# Mutational analysis of a minibinder against an ASCH domain protein

The target is an ASCH domain-containing protein from the TACK group.

Target sequence: MRKMKFKLEYLKLLKMGKKRSTIRLEKKYREGEVIYLADTSGRIYGKARVSKIIEKSLNELDDVDALIDGFEDLQELKNALSNIYGEISDRQTIYIYYLDIIGWWKEPT

Starting binder sequence: NPAIERQKALVQKLKAALYALGARWDELFPLYERLEKSGDDPAKERRTKRAIQKVSNKMFKIVLKYQKHVAKLKRLQKAARKASGEGSQ

Co-folded model of the target and the binder:
Amino acid sequence: MRKMKFKLEYLKLLKMGKKRSTIRLEKKYREGEVIYLADTSGRIYGKARVSKIIEKSLNELDDVDALIDGFEDLQELKNALSNIYGEISDRQTIYIYYLDIIGWWKEPT
Amino acid sequence: NPAIERQKALVQKLKAALYALGARWDELFPLYERLEKSGDDPAKERRTKRAIQKVSNKMFKIVLKYQKHVAKLKRLQKAARKASGEGSQ
């Protein structure tokens, strides 16, 4: 079972249901795969199932994608992605991983 | 193209529903935080947490439907552009 790593603040959003997706540049995970929810140090907080993967170009992201990813709007989402990955081409393929939370055994605090 | 217009209308309806639920989530969360910190009303805390979970779960179901119809709209629009471009020669 592989890890998905998140900033602790994003784990908090996942716990409360404000965030139900994550956006990555690589197709690393499969639909139906169970993964560990981890912080950036690799500490495990819970488990989720990858329930759906949506493939888009960066320029196809919209405000709904941002909302489900836990952001107020598309600009906030794009700023967060830029902070993680640096400059990203509008044509860059990205993967939206929808997460169905199975459970938590450690509170993200 | 009536198929395109129907898909646009459906996408907009789903988007509006998602925004309304997001606004509801944003109303409930500060209330839950206060109740959790104080501990003074555990029953209301549990009810508020359940309400947040219901909102989140409903948003999750709707977004899957939203993405399906967005993908269909893009396919219809691409097909319409290809047919128009082929007709230009």

All structures and outcomes here are computed, so statements about binding describe the quality of a predicted interface, untested by experiment.

## K49→L + Q67→K

The first candidate changes two residues on binder helix 2. K49 lies near the like-charged target K15, while Q67 rests against target I54 and Y98 and hydrogen-bonds to D65 and Y98.

The pair comes out far behind the starting design in the prediction. No reliable binding pose emerges, so contacts cannot explain the loss or assign it to either mutation. The starting design remains the parent, the running best from which candidates are made.

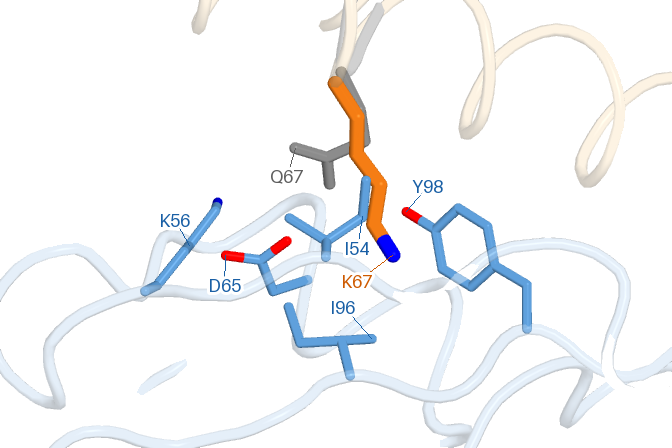
Q67→K overlaid on the parent's pose, with the old side chain gray, the new one orange, and target I54, K56, D65, I96 and Y98 blue. In every panel, a dashed line is a polar contact in that particular model; a bond that most other predictions lack is treated as absent in the text.

## G22→V

On binder helix 1, G22 only grazes target K18 and L67. Valine here is favored by the calculation and is carried forward.

V22 packs against target L67, as binder L18 now does. Binder F60 and V63 also gain hydrophobic contacts, although some interactions lapse, including the salt bridge from binder K74 to target E60. Valine probably fills space that glycine left empty beside an exposed leucine.

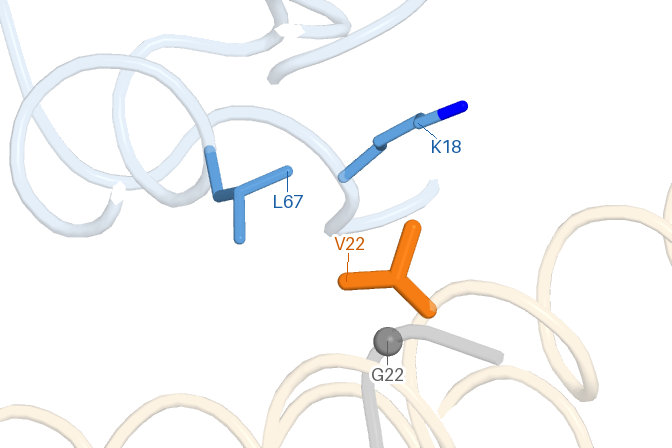
G22→V beside target K18 and L67.

## I52→T + Q67→E

Binder I52, on helix 2, touches target M16, while binder Q67 meets target I54 and hydrogen-bonds to D65 and Y98. Changing both is predicted to be harmful.

T52 has no stable partner, and E67, though still against target I54, brings a negative charge near target D65. Lost packing and repulsion could each contribute.

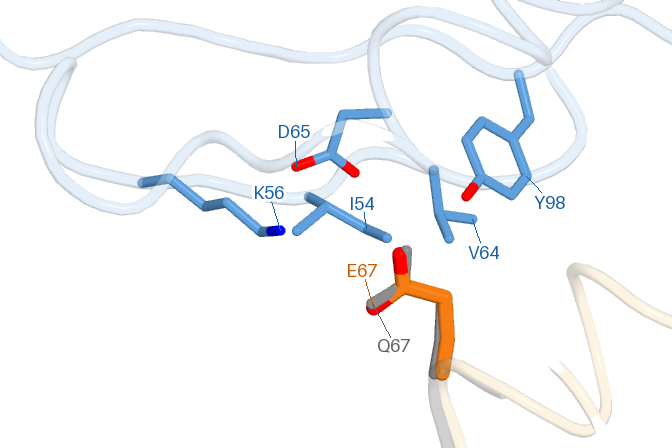
Q67→E among target I54, K56, V64, D65 and Y98.

## I52→T

This candidate isolates the mutation of I52, the neighbor of target M16. It too falls behind the parent in the prediction.

Threonine again loses the contact, and binder W25 loses its hydrogen bond to the target M16 backbone. The methionine appears to need a larger, nonpolar partner here, and the previous loss can be explained without E67.

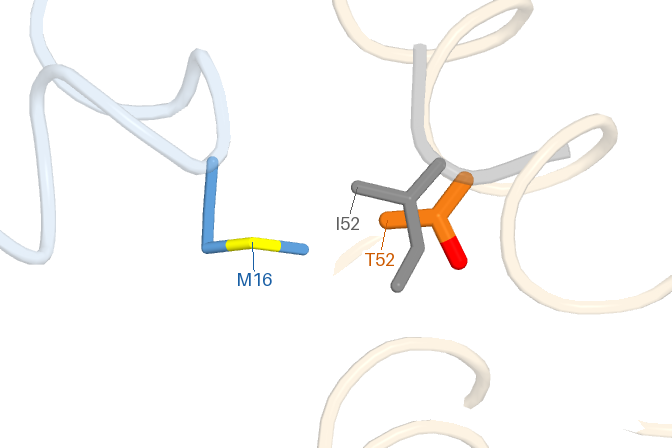
I52→T beside target M16.

## N57→Y

Tyrosine replaces N57, a helix 2 residue that only brushes target R20 in this parent. The calculation disfavors the mutation.

The ring engages R20 no better, while binder S56 loses its backbone hydrogen bond to that arginine and binder F60 leaves target I68. The added bulk may unsettle its neighbors without contributing anything itself.

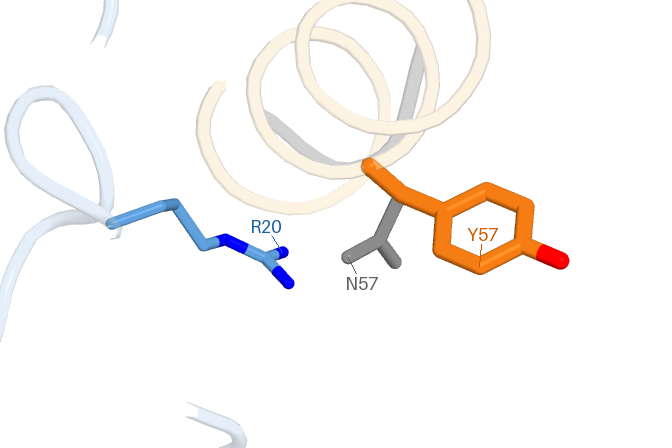
N57→Y beside target R20.

## Q53→M + Q67→N

Two helix 2 glutamines change together: Q53 has no lasting target contact, whereas Q67 touches target I54 and hydrogen-bonds to D65 and Y98. The candidate comes out ahead in the prediction, and both mutations join V22 in the parent.

M53 packs against target M16, which binder K49 now reaches as well. The shorter N67 keeps only the hydrogen bond to target Y98. Fuller burial of M16 is a plausible source of the gain, but neither mutation is tested alone.

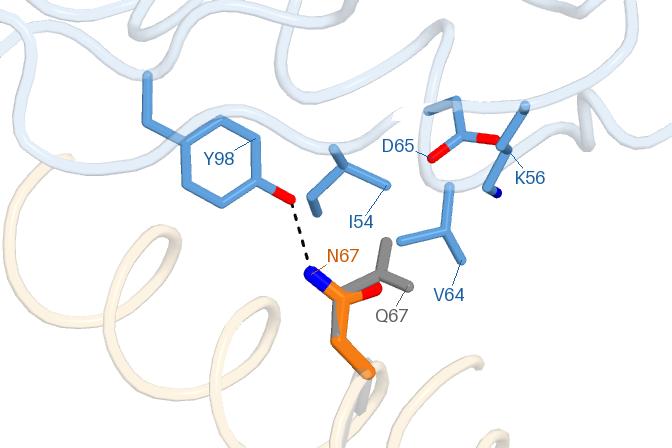
Q67→N among target I54, K56, V64, D65 and Y98.

## K15→R + W25→L

On helix 1, binder K15 lies against target V64. Binder W25 covers target M16 and K18 and hydrogen-bonds to the M16 backbone. Replacing the two is strongly disfavored by the calculation.

R15 forms a salt bridge with target D63, but L25 makes no steady contact, and binder D26 and Y32 lose their links to target K18 and M16, respectively. Leucine lacks tryptophan's broad ring and NH donor, which probably matters, although arginine may share responsibility.

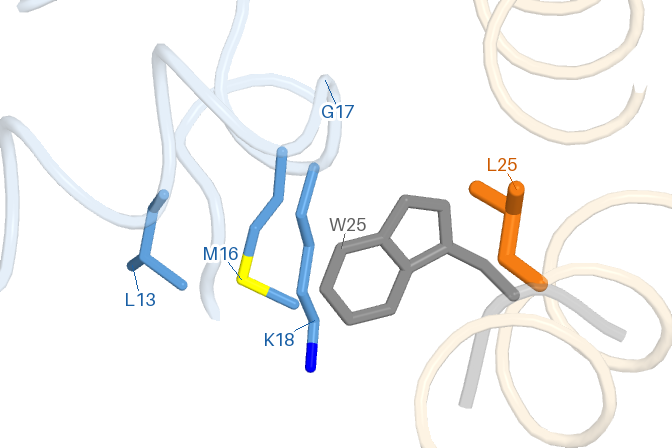
W25→L near target L13, M16, G17 and K18.

## D26→L + F60→W

Binder D26, on helix 1, forms a salt bridge with target K18 near the like-charged E72. Binder F60, on helix 2, sits against target R20, I68 and Y98. The prediction puts this double mutant far behind the parent.

L26 trades the salt bridge for contact with target E72, and W60 loses target I68. Binder S56, V63 and L64 each lose an interaction too, suggesting that the larger ring disturbs the seating of helix 2.

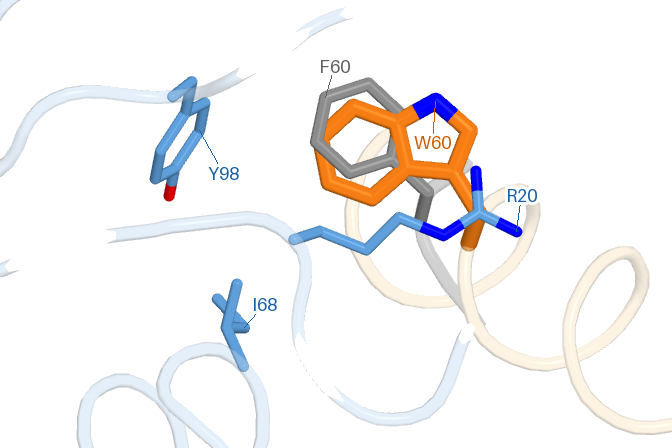
F60→W among target R20, I68 and Y98.

## Q12→E + Q77→E

Neither Q12 on binder helix 1 nor Q77 on helix 2 touches the target consistently. Converting both to glutamate is predicted to be harmless, but brings no gain, and the parent stays. The new side chains also lack partners, presumably leaving their charges too remote to matter.

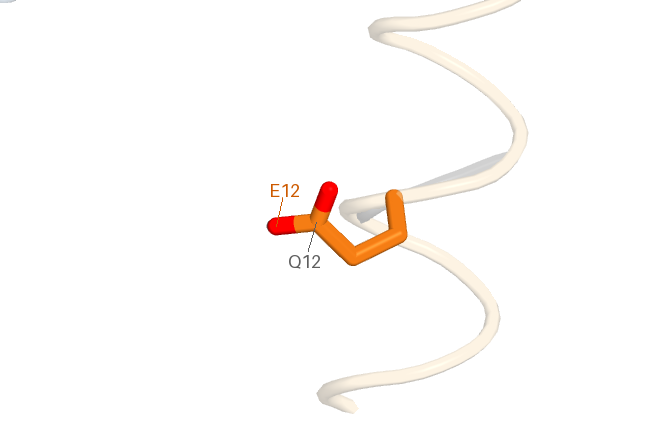
Q12→E, with no target residue near enough to draw.

## Y19→Q + D26→L

Binder Y19, on helix 1, hydrogen-bonds to target D63 and leans on L67, while binder D26 pairs with target K18. The candidate comes out about level in the prediction and is not retained.

Q19 scarcely reaches target L67, but L26 packs along target K18 and binder K15 gains a salt bridge with target D63, perhaps compensating. Tolerance of L26 here points to W60 as the likelier cause of the earlier loss.

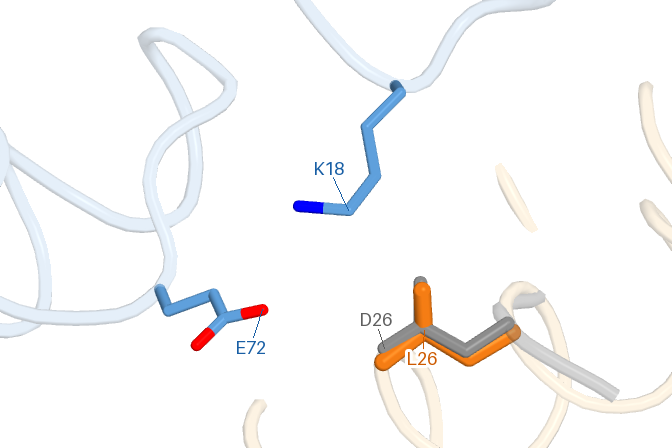
D26→L beside target K18 and E72.

## L18→Q + M59→P

Binder L18, on helix 1, contacts target V64 and L67, and binder M59, on helix 2, contacts target I68. Together the mutations are predicted to be very harmful.

The calculation finds no dependable pose from which to read new contacts. Glutamine would put a polar group against a hydrophobic patch, and proline, lacking a backbone NH, tends to break helices; either could be responsible.

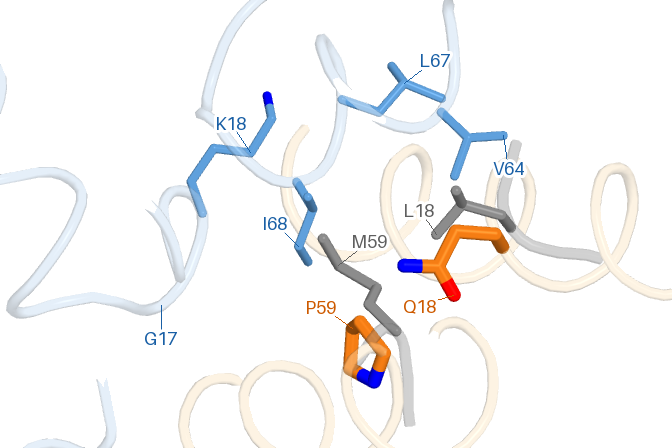
L18→Q + M59→P overlaid on the parent's pose, near target G17, K18, V64, L67 and I68.

## V22→L + L64→F

This candidate enlarges two hydrophobic binder residues: V22, against target L67, and L64, against target Y98. It ends up far behind in the prediction.

L22 retains its partner, but F64 has none. Binder K15 shifts from target V64 to D63, and binder S56 and V63 each lose an interaction. One or both sites seem unable to accommodate the extra volume.

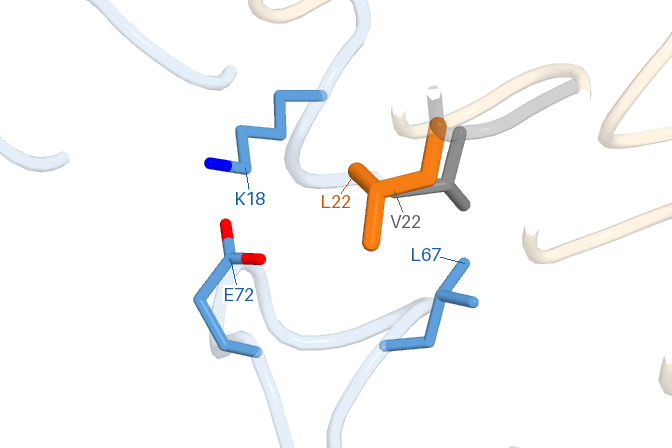
V22→L near target K18, L67 and E72.

## L64→Y

Here only binder L64, the partner of target Y98, changes. Tyrosine is disfavored by the calculation.

Like phenylalanine, it makes no stable contact. The binder S56 backbone bond to target R20 disappears, as does the packing of binder F60 on target I68. Leucine's branched shape apparently fits beside Y98 better than a rigid ring.

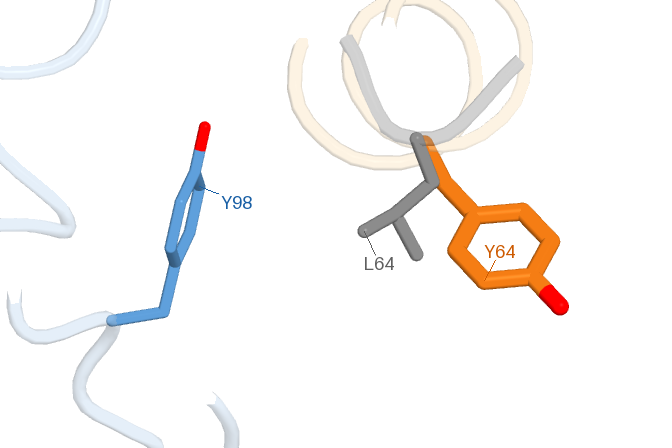
L64→Y beside target Y98.

## F60→R + V63→Q

In the middle of binder helix 2, F60 touches target R20, I68 and Y98, while its neighbor V63 touches target V64 and I68. The polar replacements come out behind in the prediction.

R60 keeps only target R20, setting two positive charges together, and Q63 lies against target I68 and Y98. Repulsion and poorer hydrophobic cover are likely causes, though their shares are unresolved.

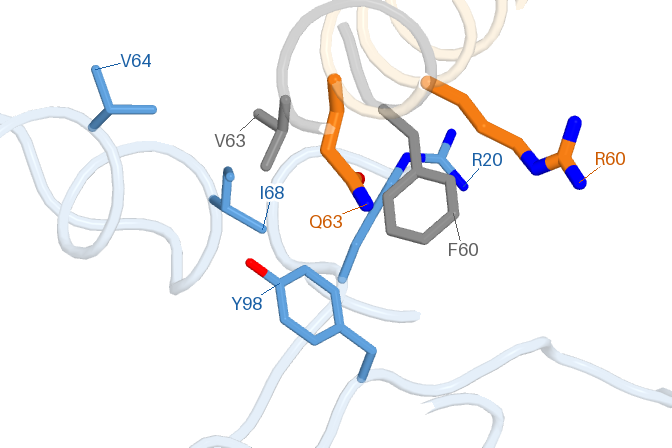
F60→R + V63→Q among target R20, V64, I68 and Y98.

## K49→F

Binder K49 touches target M16 and sits near the positive target K15. With phenylalanine, the prediction is essentially unchanged, so the parent keeps lysine.

F49 packs against both residues and removes the like-charge pairing, which suggests that this repulsion costs little. Lysine's dispensability also casts suspicion on Q67→K in the first candidate, although both the parent and the replacement at 49 differed there.

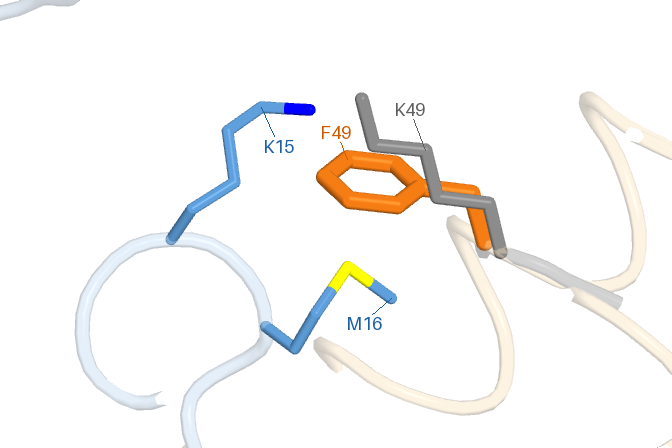
K49→F beside target K15 and M16.

## K49→Q + S56→F

Binder K49, next to target K15 and M16, now changes along with binder S56, which nestles against target G17 and hydrogen-bonds to its backbone and to R20. The calculation heavily disfavors the pair.

Q49 disengages, and F56 touches target G17, R20 and I68 without the hydrogen bonds. The binder shifts, taking its W25 off target M16. A ring probably cannot fit where serine approaches the backbone so closely, though its effect is not isolated.

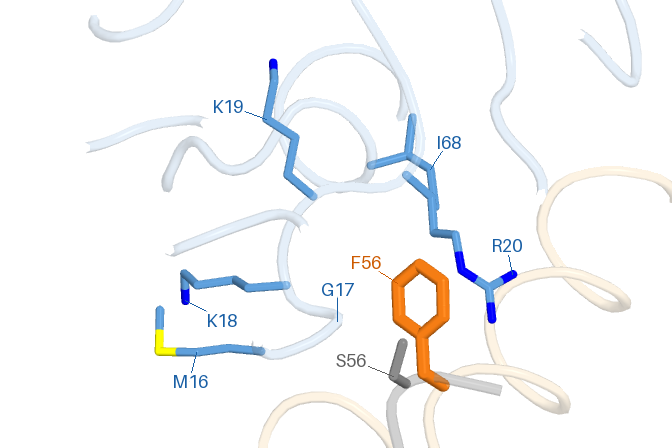
S56→F near target M16, G17, K18, K19, R20 and I68.

## M59→L

Binder M59 rests on target I68. Exchanging it for leucine is predicted to be harmful.

L59 keeps that contact, but binder L18, V63 and Y66 lose packing against target L67, V64 and D62, respectively. Flexible, unbranched methionine may let both helices settle more closely onto the target.

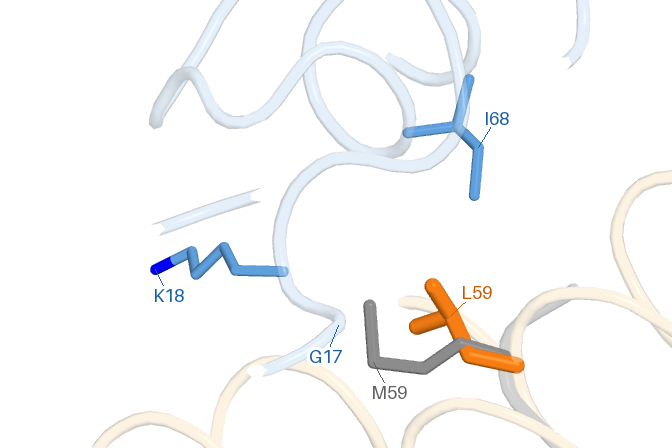
M59→L near target G17, K18 and I68.

## The resulting design and the target's preferences

The best design overall carries G22→V + Q53→M + Q67→N. It comes out far ahead of the starting binder in the prediction, with a confidently modelled interface.

Final sequence: NPAIERQKALVQKLKAALYALVARWDELFPLYERLEKSGDDPAKERRTKRAIMKVSNKMFKIVLKYNKHVAKLKRLQKAARKASGEGSQ

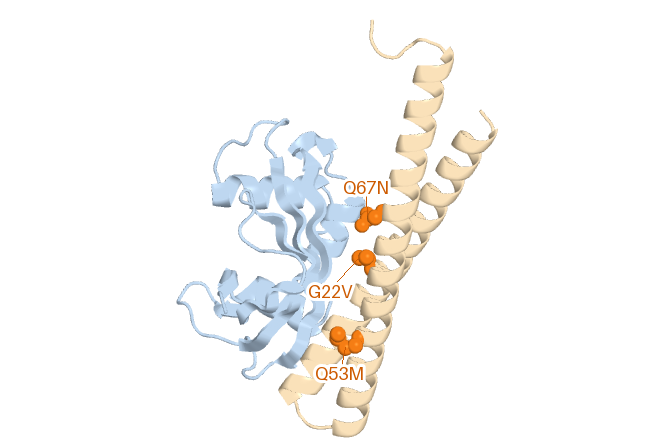
The final complex, with the target pale blue, the binder pale orange and the mutated side chains as orange spheres.

The predictions favor close nonpolar cover of two target regions. Target M16 is surrounded by binder W25, F29, Y32, I52 and M53, with the most direct evidence supporting isoleucine at 52. Target V64, L67, I68 and Y98 are met by binder L18, a compact valine at 22, a flexible methionine at 59, phenylalanine at 60, and aliphatic residues at 63 and 64. Between these regions, a small serine at binder position 56 hydrogen-bonds to target G17 and R20, while an uncharged amide at 67 reaches target Y98.

Binder positions 12, 19, 26, 49 and 77 each tolerate a substitution in at least one candidate. The calculations argue against aromatic rings at 57 and 64 and threonine at 52. On the less certain evidence of paired mutations, they also discourage more bulk at 22, 56 or 60, a smaller residue at 25, charge at 60 or 67, polar groups at 18 or 63, and proline within helix 2.